# Reading an antibody interface on a GIY-YIG domain, one mutation at a time

The target is a GIY-YIG domain-containing protein from the Patescibacteria group, and the binder is an antibody Fv, made of one heavy and one light variable domain. Everything said here about structure or binding is a computed prediction, not a laboratory result.

Target: MCRDHWFVYMLRCADGSLYTDVTDDVEGAIHDHNNGGGTAYTRTRQPVFLTYSEEYMNRRDAQRRAASIRRLKRAEKERLLVVANLSALEGPATA

Starting design, heavy chain then light chain: VH: QVQLQESGPGLVKPSETLSLTCTVSGGSGTLARILWTWIRQSPGKGLEWIGHINQHGNTAYNPSLKSRLTISIDTSKTQFSLKLSSVTAADTAIYYCVRLIVEFFSAIWGQGTMVTVSS VL: DIQMTQSPSSLSASVGDRVTITCQASQDVGIYVNWYQQKPGKAPKLLIYDASTLETGVPSRFSGSGSGTDFTFTISSLQPEDIATYFCQHLYRGRSAFGGGTKVEIK

Residues are counted straight along each chain as shown, so the numbers won't match the usual antibody schemes.

## How the starting design sat

The antibody covered a mostly helical face of the target. At its centre, target residues L80, V82, V83, A84, L86 and L89 formed a greasy patch. Charged residues surrounded it: R64, R65 and R79 on the basic side, E54, E55, E76 and E90 on the acidic side.

Heavy-chain CDR-H3 lay over the middle. V102 touched R79, V83 and A84, and its backbone hydrogen-bonded to R79. Next to it, E103 formed a salt bridge with R65. In CDR-H1, L31 rested on R64 and S68, L35 met L86, and R33 paired with E54 while also sitting close to the like-charged R65. CDR-H2 reached L86 and E55. From the light chain, Y32 and D50 both engaged R79, the latter through a salt bridge, while L91 and Y92 covered V83 and V82.

## The light-chain edge and the middle of CDR-H3

The first step paired two light-chain mutations, Y32→H/G94→R. Y32 lay against target R79 and V82, while G94 sat near V82, V83, L86 and L89 with hardly any contact. Binding of the target after this pair was predicted to deteriorate badly, so the starting design remained the working design. The model could not place either new side chain with confidence, leaving no contacts to interpret. Arginine's charge may sit poorly beside so many hydrophobic residues, but the pair can't be pulled apart here.

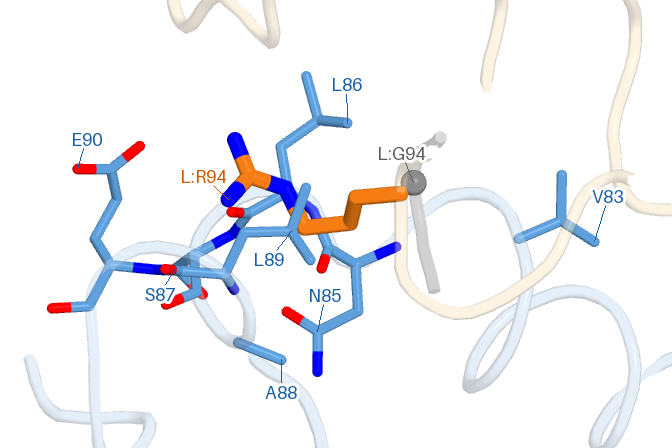
Light G94→R laid onto the earlier design's pose, with the old side chain in gray, the new one in orange and target residues including V83, L86 and L89 in blue. These views use one predicted model apiece and draw its polar contacts as dashes; the discussion ignores those that don't recur across predictions.

Next came heavy V102→K, at the valine touching R79, V83 and A84. The V102→K variant binds the target much worse, probably, and it was dropped. Again the model gave no trustworthy placement. A likely problem is a positive charge arriving beside target R79, itself positive.

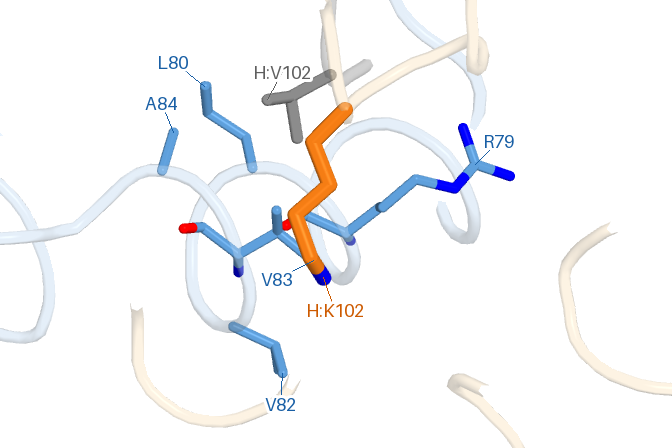
Heavy V102→K laid onto the earlier design's pose, near target residues R79, V83 and A84.

## CDR-H2, and V102 again

The third step changed two heavy-chain residues together, N54→D/N58→R. Both asparagines touched target L86. If I had to sum up the predicted effect on binding in a word, it'd be "better", and the pair was carried forward. D54 and R58 both still touched L86. Elsewhere, the side chain of heavy R33 gained a hydrogen bond to the backbone of A84 and light Y32 reached V83, while R33 lost its packing against E54 and H56 its packing against E55. These mixed changes don't clearly explain the gain, and neither mutation was tested alone.

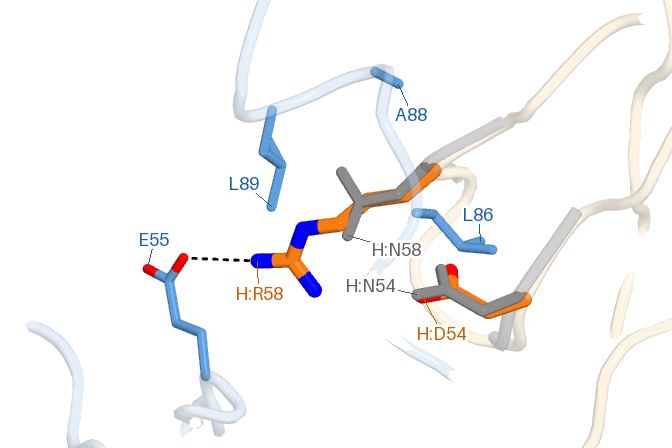
Heavy N54→D and N58→R, shown with target residues E55, L86, A88 and L89.

V102 then came up a second time, as V102→W. In the working design the valine touched R79, L80, V83 and A84 and kept its backbone hydrogen bond to R79. Bearing the tryptophan, the binder was predicted to hold the target far less strongly, and the mutation was not kept. The new side chain had no reliable modelled position. Tryptophan is hydrophobic like valine but far larger, so lack of room is a reasonable guess.

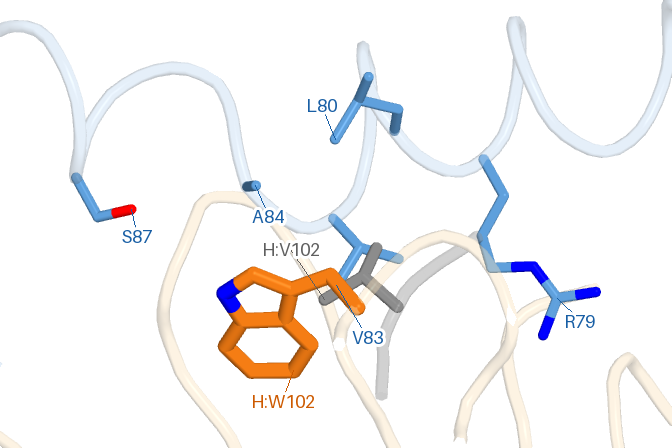
Heavy V102→W laid against target residues R79, L80, V83 and A84.

The fifth step was heavy H56→F. The histidine's side chain hydrogen-bonded to the backbone of target E55 and lay against Y56. Compared with the working design, the computed result for binding was positive, and F56 was carried forward. The hydrogen bond was gone, but the phenylalanine touched both E54 and Y56; light Y32 lost its contact with V83. An aromatic ring beside the target's tyrosine probably repaid the lost polar contact.

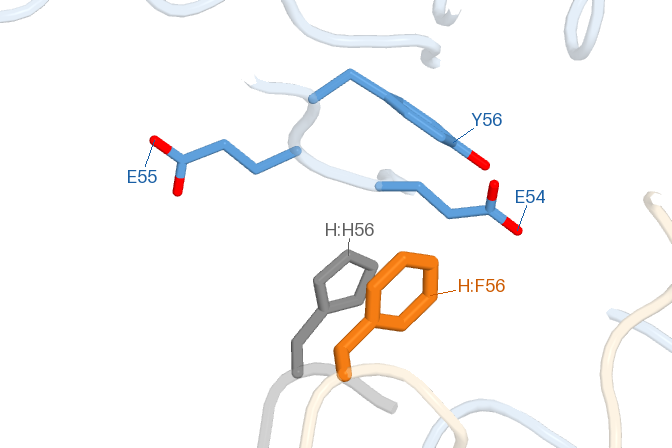
Heavy H56→F beside target residues E54, E55 and Y56.

## CDR-H1 and the light-chain tyrosines

Heavy L31→W came next. The leucine covered target R64 and S68, and its backbone hydrogen-bonded to R65. Set against the working design, the variant's predicted binding was a loss, though not a drastic one, and L31 stayed. W31 kept the backbone bond and the contact with R64, and added D61, but gave up S68. Heavy R33, F56 and K66 all gained contacts, including a salt bridge from K66 to E90, so a longer contact list did not mean a better design. The larger ring may simply fit this spot less well.

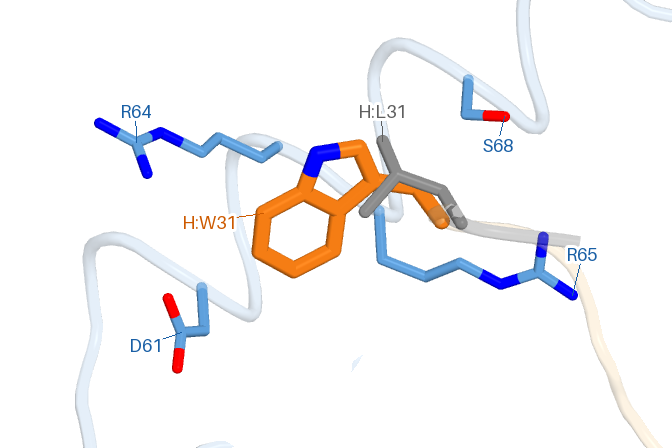
Heavy L31→W near target residues D61, R64, R65 and S68.

Heavy L35→Y followed, at a leucine whose job was to cover target L86. Binding after this change was predicted to deteriorate severely, and the working design stood. Y35 gained a hydrogen bond from its side chain to the backbone of A84, and touched A84 too, but no longer covered L86. D54 also lost L86, F56 lost E54, and the backbone bond from V102 to R79 disappeared. Tyrosine is bulkier and more polar than leucine, and one new hydrogen bond apparently couldn't offset that disruption.

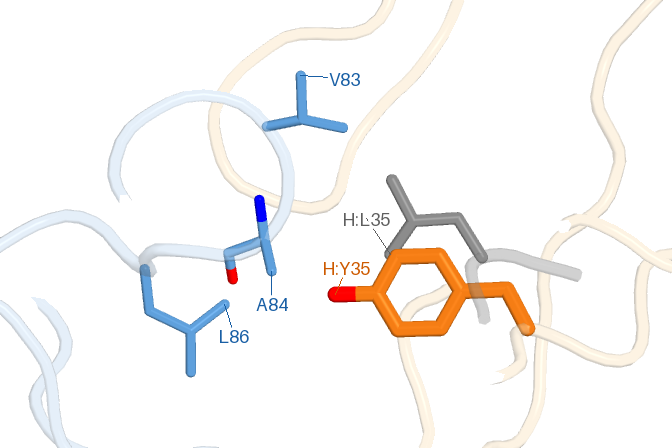
Heavy L35→Y with target residues V83, A84 and L86.

The eighth step returned to light Y32, this time alone, as Y32→N. The tyrosine lay over R79 and V82. The variant binds the target far worse, probably, so Y32 was retained. N32 made only faint contact with V82 and V83 and none with R79. Asparagine is smaller and lacks the aromatic ring, which would explain the lost coverage.

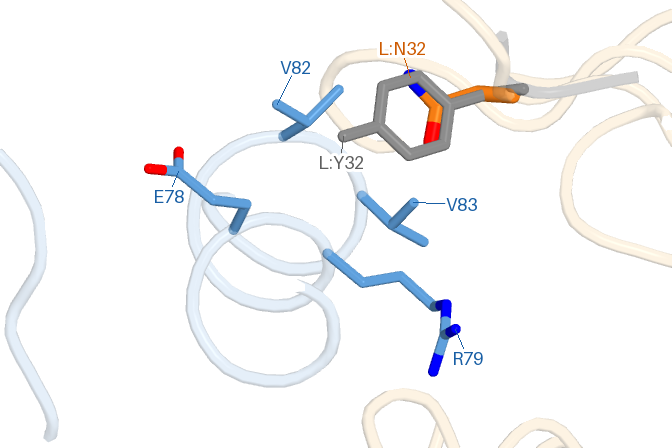
Light Y32→N near target residues E78, R79, V82 and V83.

Then heavy L31→T was combined with light Y92→L. L31 had the contacts already described, and Y92 covered target V82. In a word, the predicted effect on binding was "worse", and by a wide margin; neither mutation was kept. T31 actually held on to R64, touched R65, kept its backbone hydrogen bond and added a side-chain one to S68. L92 still met V82. However, heavy R33 lost L80 and A84, and heavy F105 lost R79. Those losses at the centre may matter, but the result can't be assigned to either mutation.

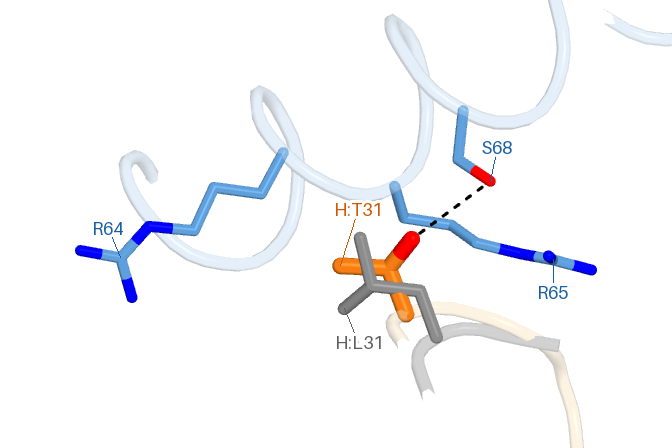
Heavy L31→T beside target residues R64, R65 and S68.

## CDR-H3 and the outer side of CDR-H2

Heavy V102→L was a much gentler change at the valine over R79, V83 and A84. Even so, the binder bearing it was predicted to hold the target far less strongly, and V102 stayed. L102 kept the backbone bond to R79 and its contacts with V83 and A84, but lost its packing against R79. Around it, R33 let go of A84, and both L35 and D54 let go of L86. Leucine is only slightly larger than valine, so this looks like a tight spot.

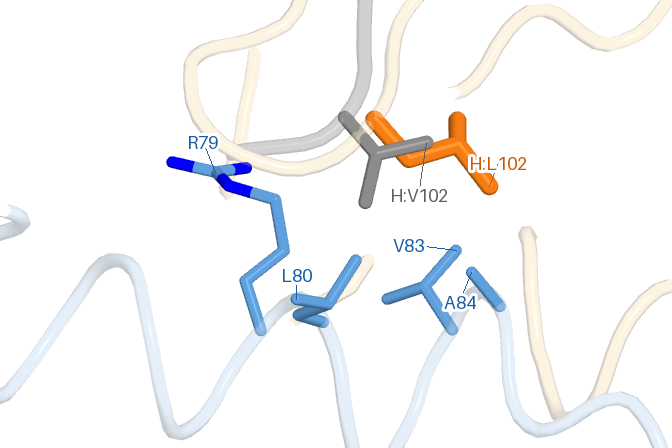
Heavy V102→L against target residues R79, L80, V83 and A84.

Heavy F104→Y altered a ring resting on target L72 and E76. Its predicted binding was on par with the working design, so F104 was left in place. Y104 touched the same two residues, which suggests the added hydroxyl neither helps nor hurts.

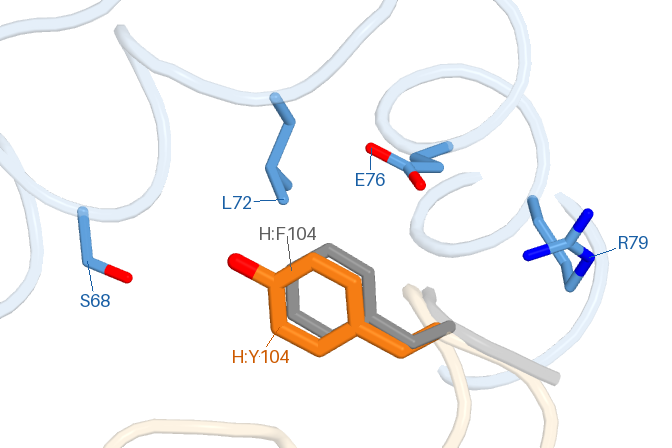
Heavy F104→Y with target residues S68, L72, E76 and R79.

Heavy T59→I swapped a residue that only grazed target L86. The computed outcome was flat for binding, and the mutation was not adopted. I59 brushed L86, E90, G91 and P92, L31 gained R65, and K66 gained a salt bridge with E90. A position this peripheral probably has little influence.

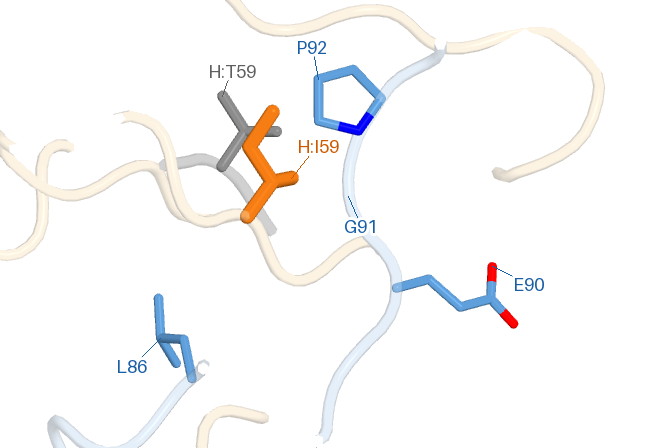
Heavy T59→I near target residues L86, E90, G91 and P92.

Heavy V102→E put a negative charge where valine met R79, V83 and A84. Binding was predicted to deteriorate sharply, and the valine stayed again. There was no dependable pose to read. Opposite charge to R79 did not rescue it, so charge repulsion can't be the whole story at 102; every replacement tried there was larger than valine.

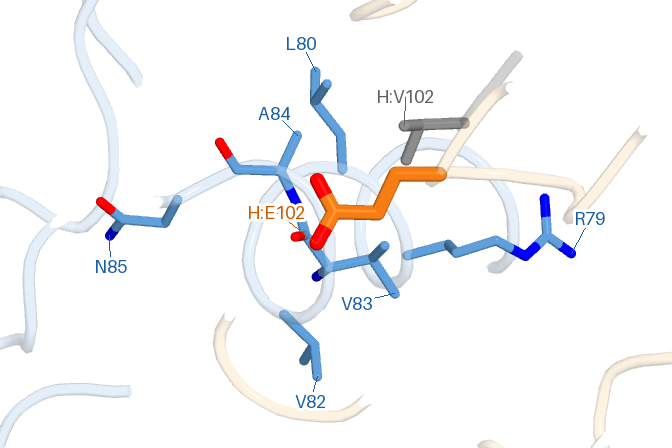
Heavy V102→E laid onto the earlier design's pose, near target residues R79, V82, V83 and A84.

## The core of CDR-H1 and the rings around R79 and V82

Heavy R33→I removed a busy residue. R33 had a salt bridge with target E54, hydrogen bonds to Y52 and the backbone of A84, and packing against E54, L80 and A84. The R33→I variant binds the target better, probably, and it became the working design. I33 kept only L80 and A84. Meanwhile, R58 gained hydrogen bonds to Y52 and the backbone of S53, L31 gained R65, and E103 lost E76. An uncharged, hydrophobic side chain plausibly suits L80 and A84 better than arginine does.

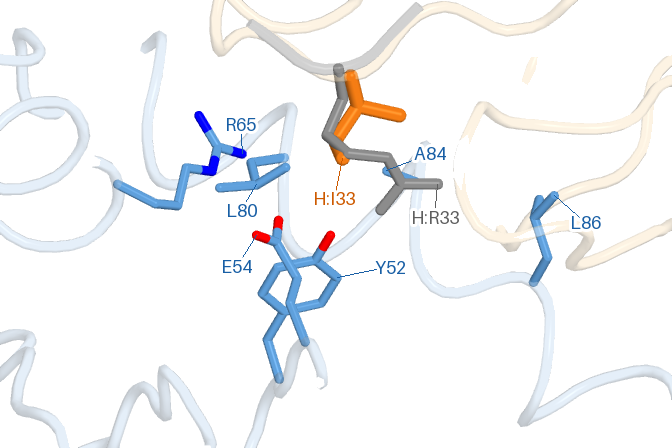
Heavy R33→I with target residues Y52, E54, R65, L80 and A84.

Heavy F105→R replaced a ring lying against target R79. Held up against the working design, its predicted binding was a large loss, and F105 remained. R105 still touched R79, but now with like charges close together. I33 gained E54 and light Y32 gained V83, without rescuing the design. Repulsion between the two arginines is the likely reason.

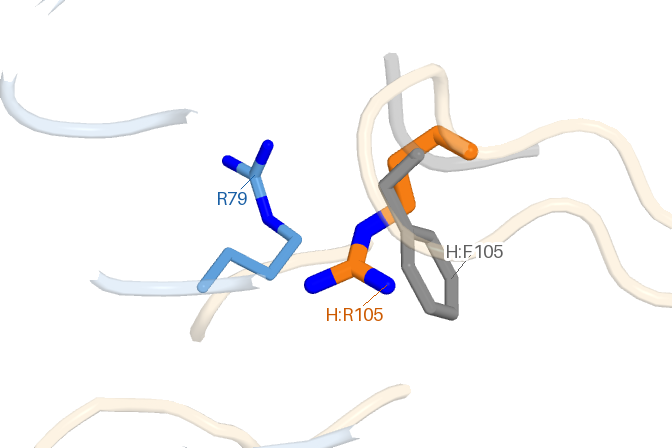
Heavy F105→R facing target residue R79.

Finally, light Y92→F trimmed the hydroxyl from the tyrosine over target V82. The predicted result was neutral, and Y92 was kept. F92 made the same contact, so the hydroxyl seems dispensable.

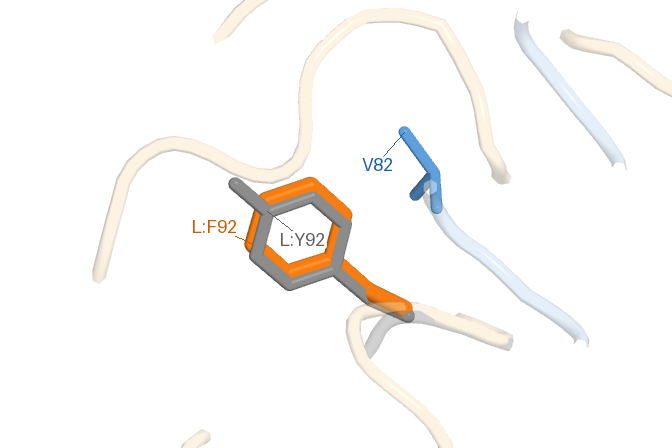
Light Y92→F beside target residue V82.

The best design overall is therefore the one reached at R33→I, carrying heavy R33→I, N54→D, H56→F and N58→R. It is predicted to bind far better than the starting design, with a confidently modelled interface.

Final design, heavy chain then light chain: VH: QVQLQESGPGLVKPSETLSLTCTVSGGSGTLAIILWTWIRQSPGKGLEWIGHIDQFGRTAYNPSLKSRLTISIDTSKTQFSLKLSSVTAADTAIYYCVRLIVEFFSAIWGQGTMVTVSS VL: DIQMTQSPSSLSASVGDRVTITCQASQDVGIYVNWYQQKPGKAPKLLIYDASTLETGVPSRFSGSGSGTDFTFTISSLQPEDIATYFCQHLYRGRSAFGGGTKVEIK

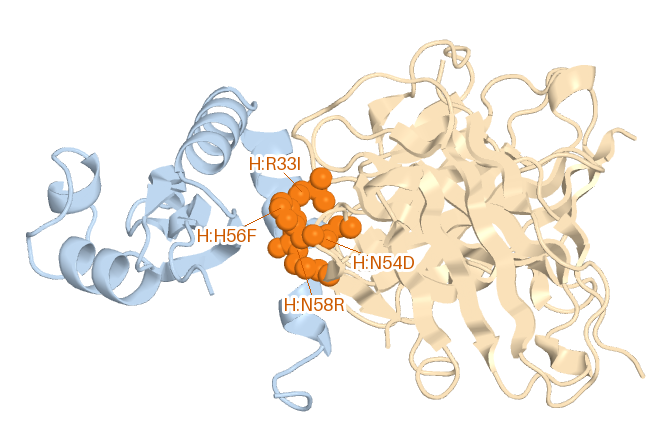
The whole final complex, with the target in pale blue, the binder in pale orange and the side chains that differ from the start as orange spheres.

## What this target wants from a binder

The predictions favor a compact hydrophobic centre. Heavy V102 is the strictest position: lysine, tryptophan, leucine and glutamate all did far worse, so keep valine. Heavy 33 favors isoleucine over arginine against L80 and A84, even at the cost of a salt bridge. Heavy L35 should stay leucine to cover L86, since tyrosine fared badly.

Target R79 wants aromatic neighbours without positive charge. Keep heavy F105 and light Y32; asparagine at light 32 failed alone, and histidine failed alongside another mutation. Light D50 and heavy E103 form salt bridges with R79 and R65 that are sensible to preserve, though neither was tested.

On the acidic side, phenylalanine at heavy 56 is favored beside E54 and Y56. D54 and R58 are favored as a pair, with their separate shares unknown. Leucine at heavy 31 beat tryptophan; threonine is doubtful, having been tried only together with Y92→L. At light 92, tyrosine and phenylalanine look interchangeable, as they do at heavy 104, while heavy 59 tolerates threonine or isoleucine.

Above all, avoid extra bulk at heavy 102 and positive charge facing R79, and don't judge a mutation by how many contacts it adds.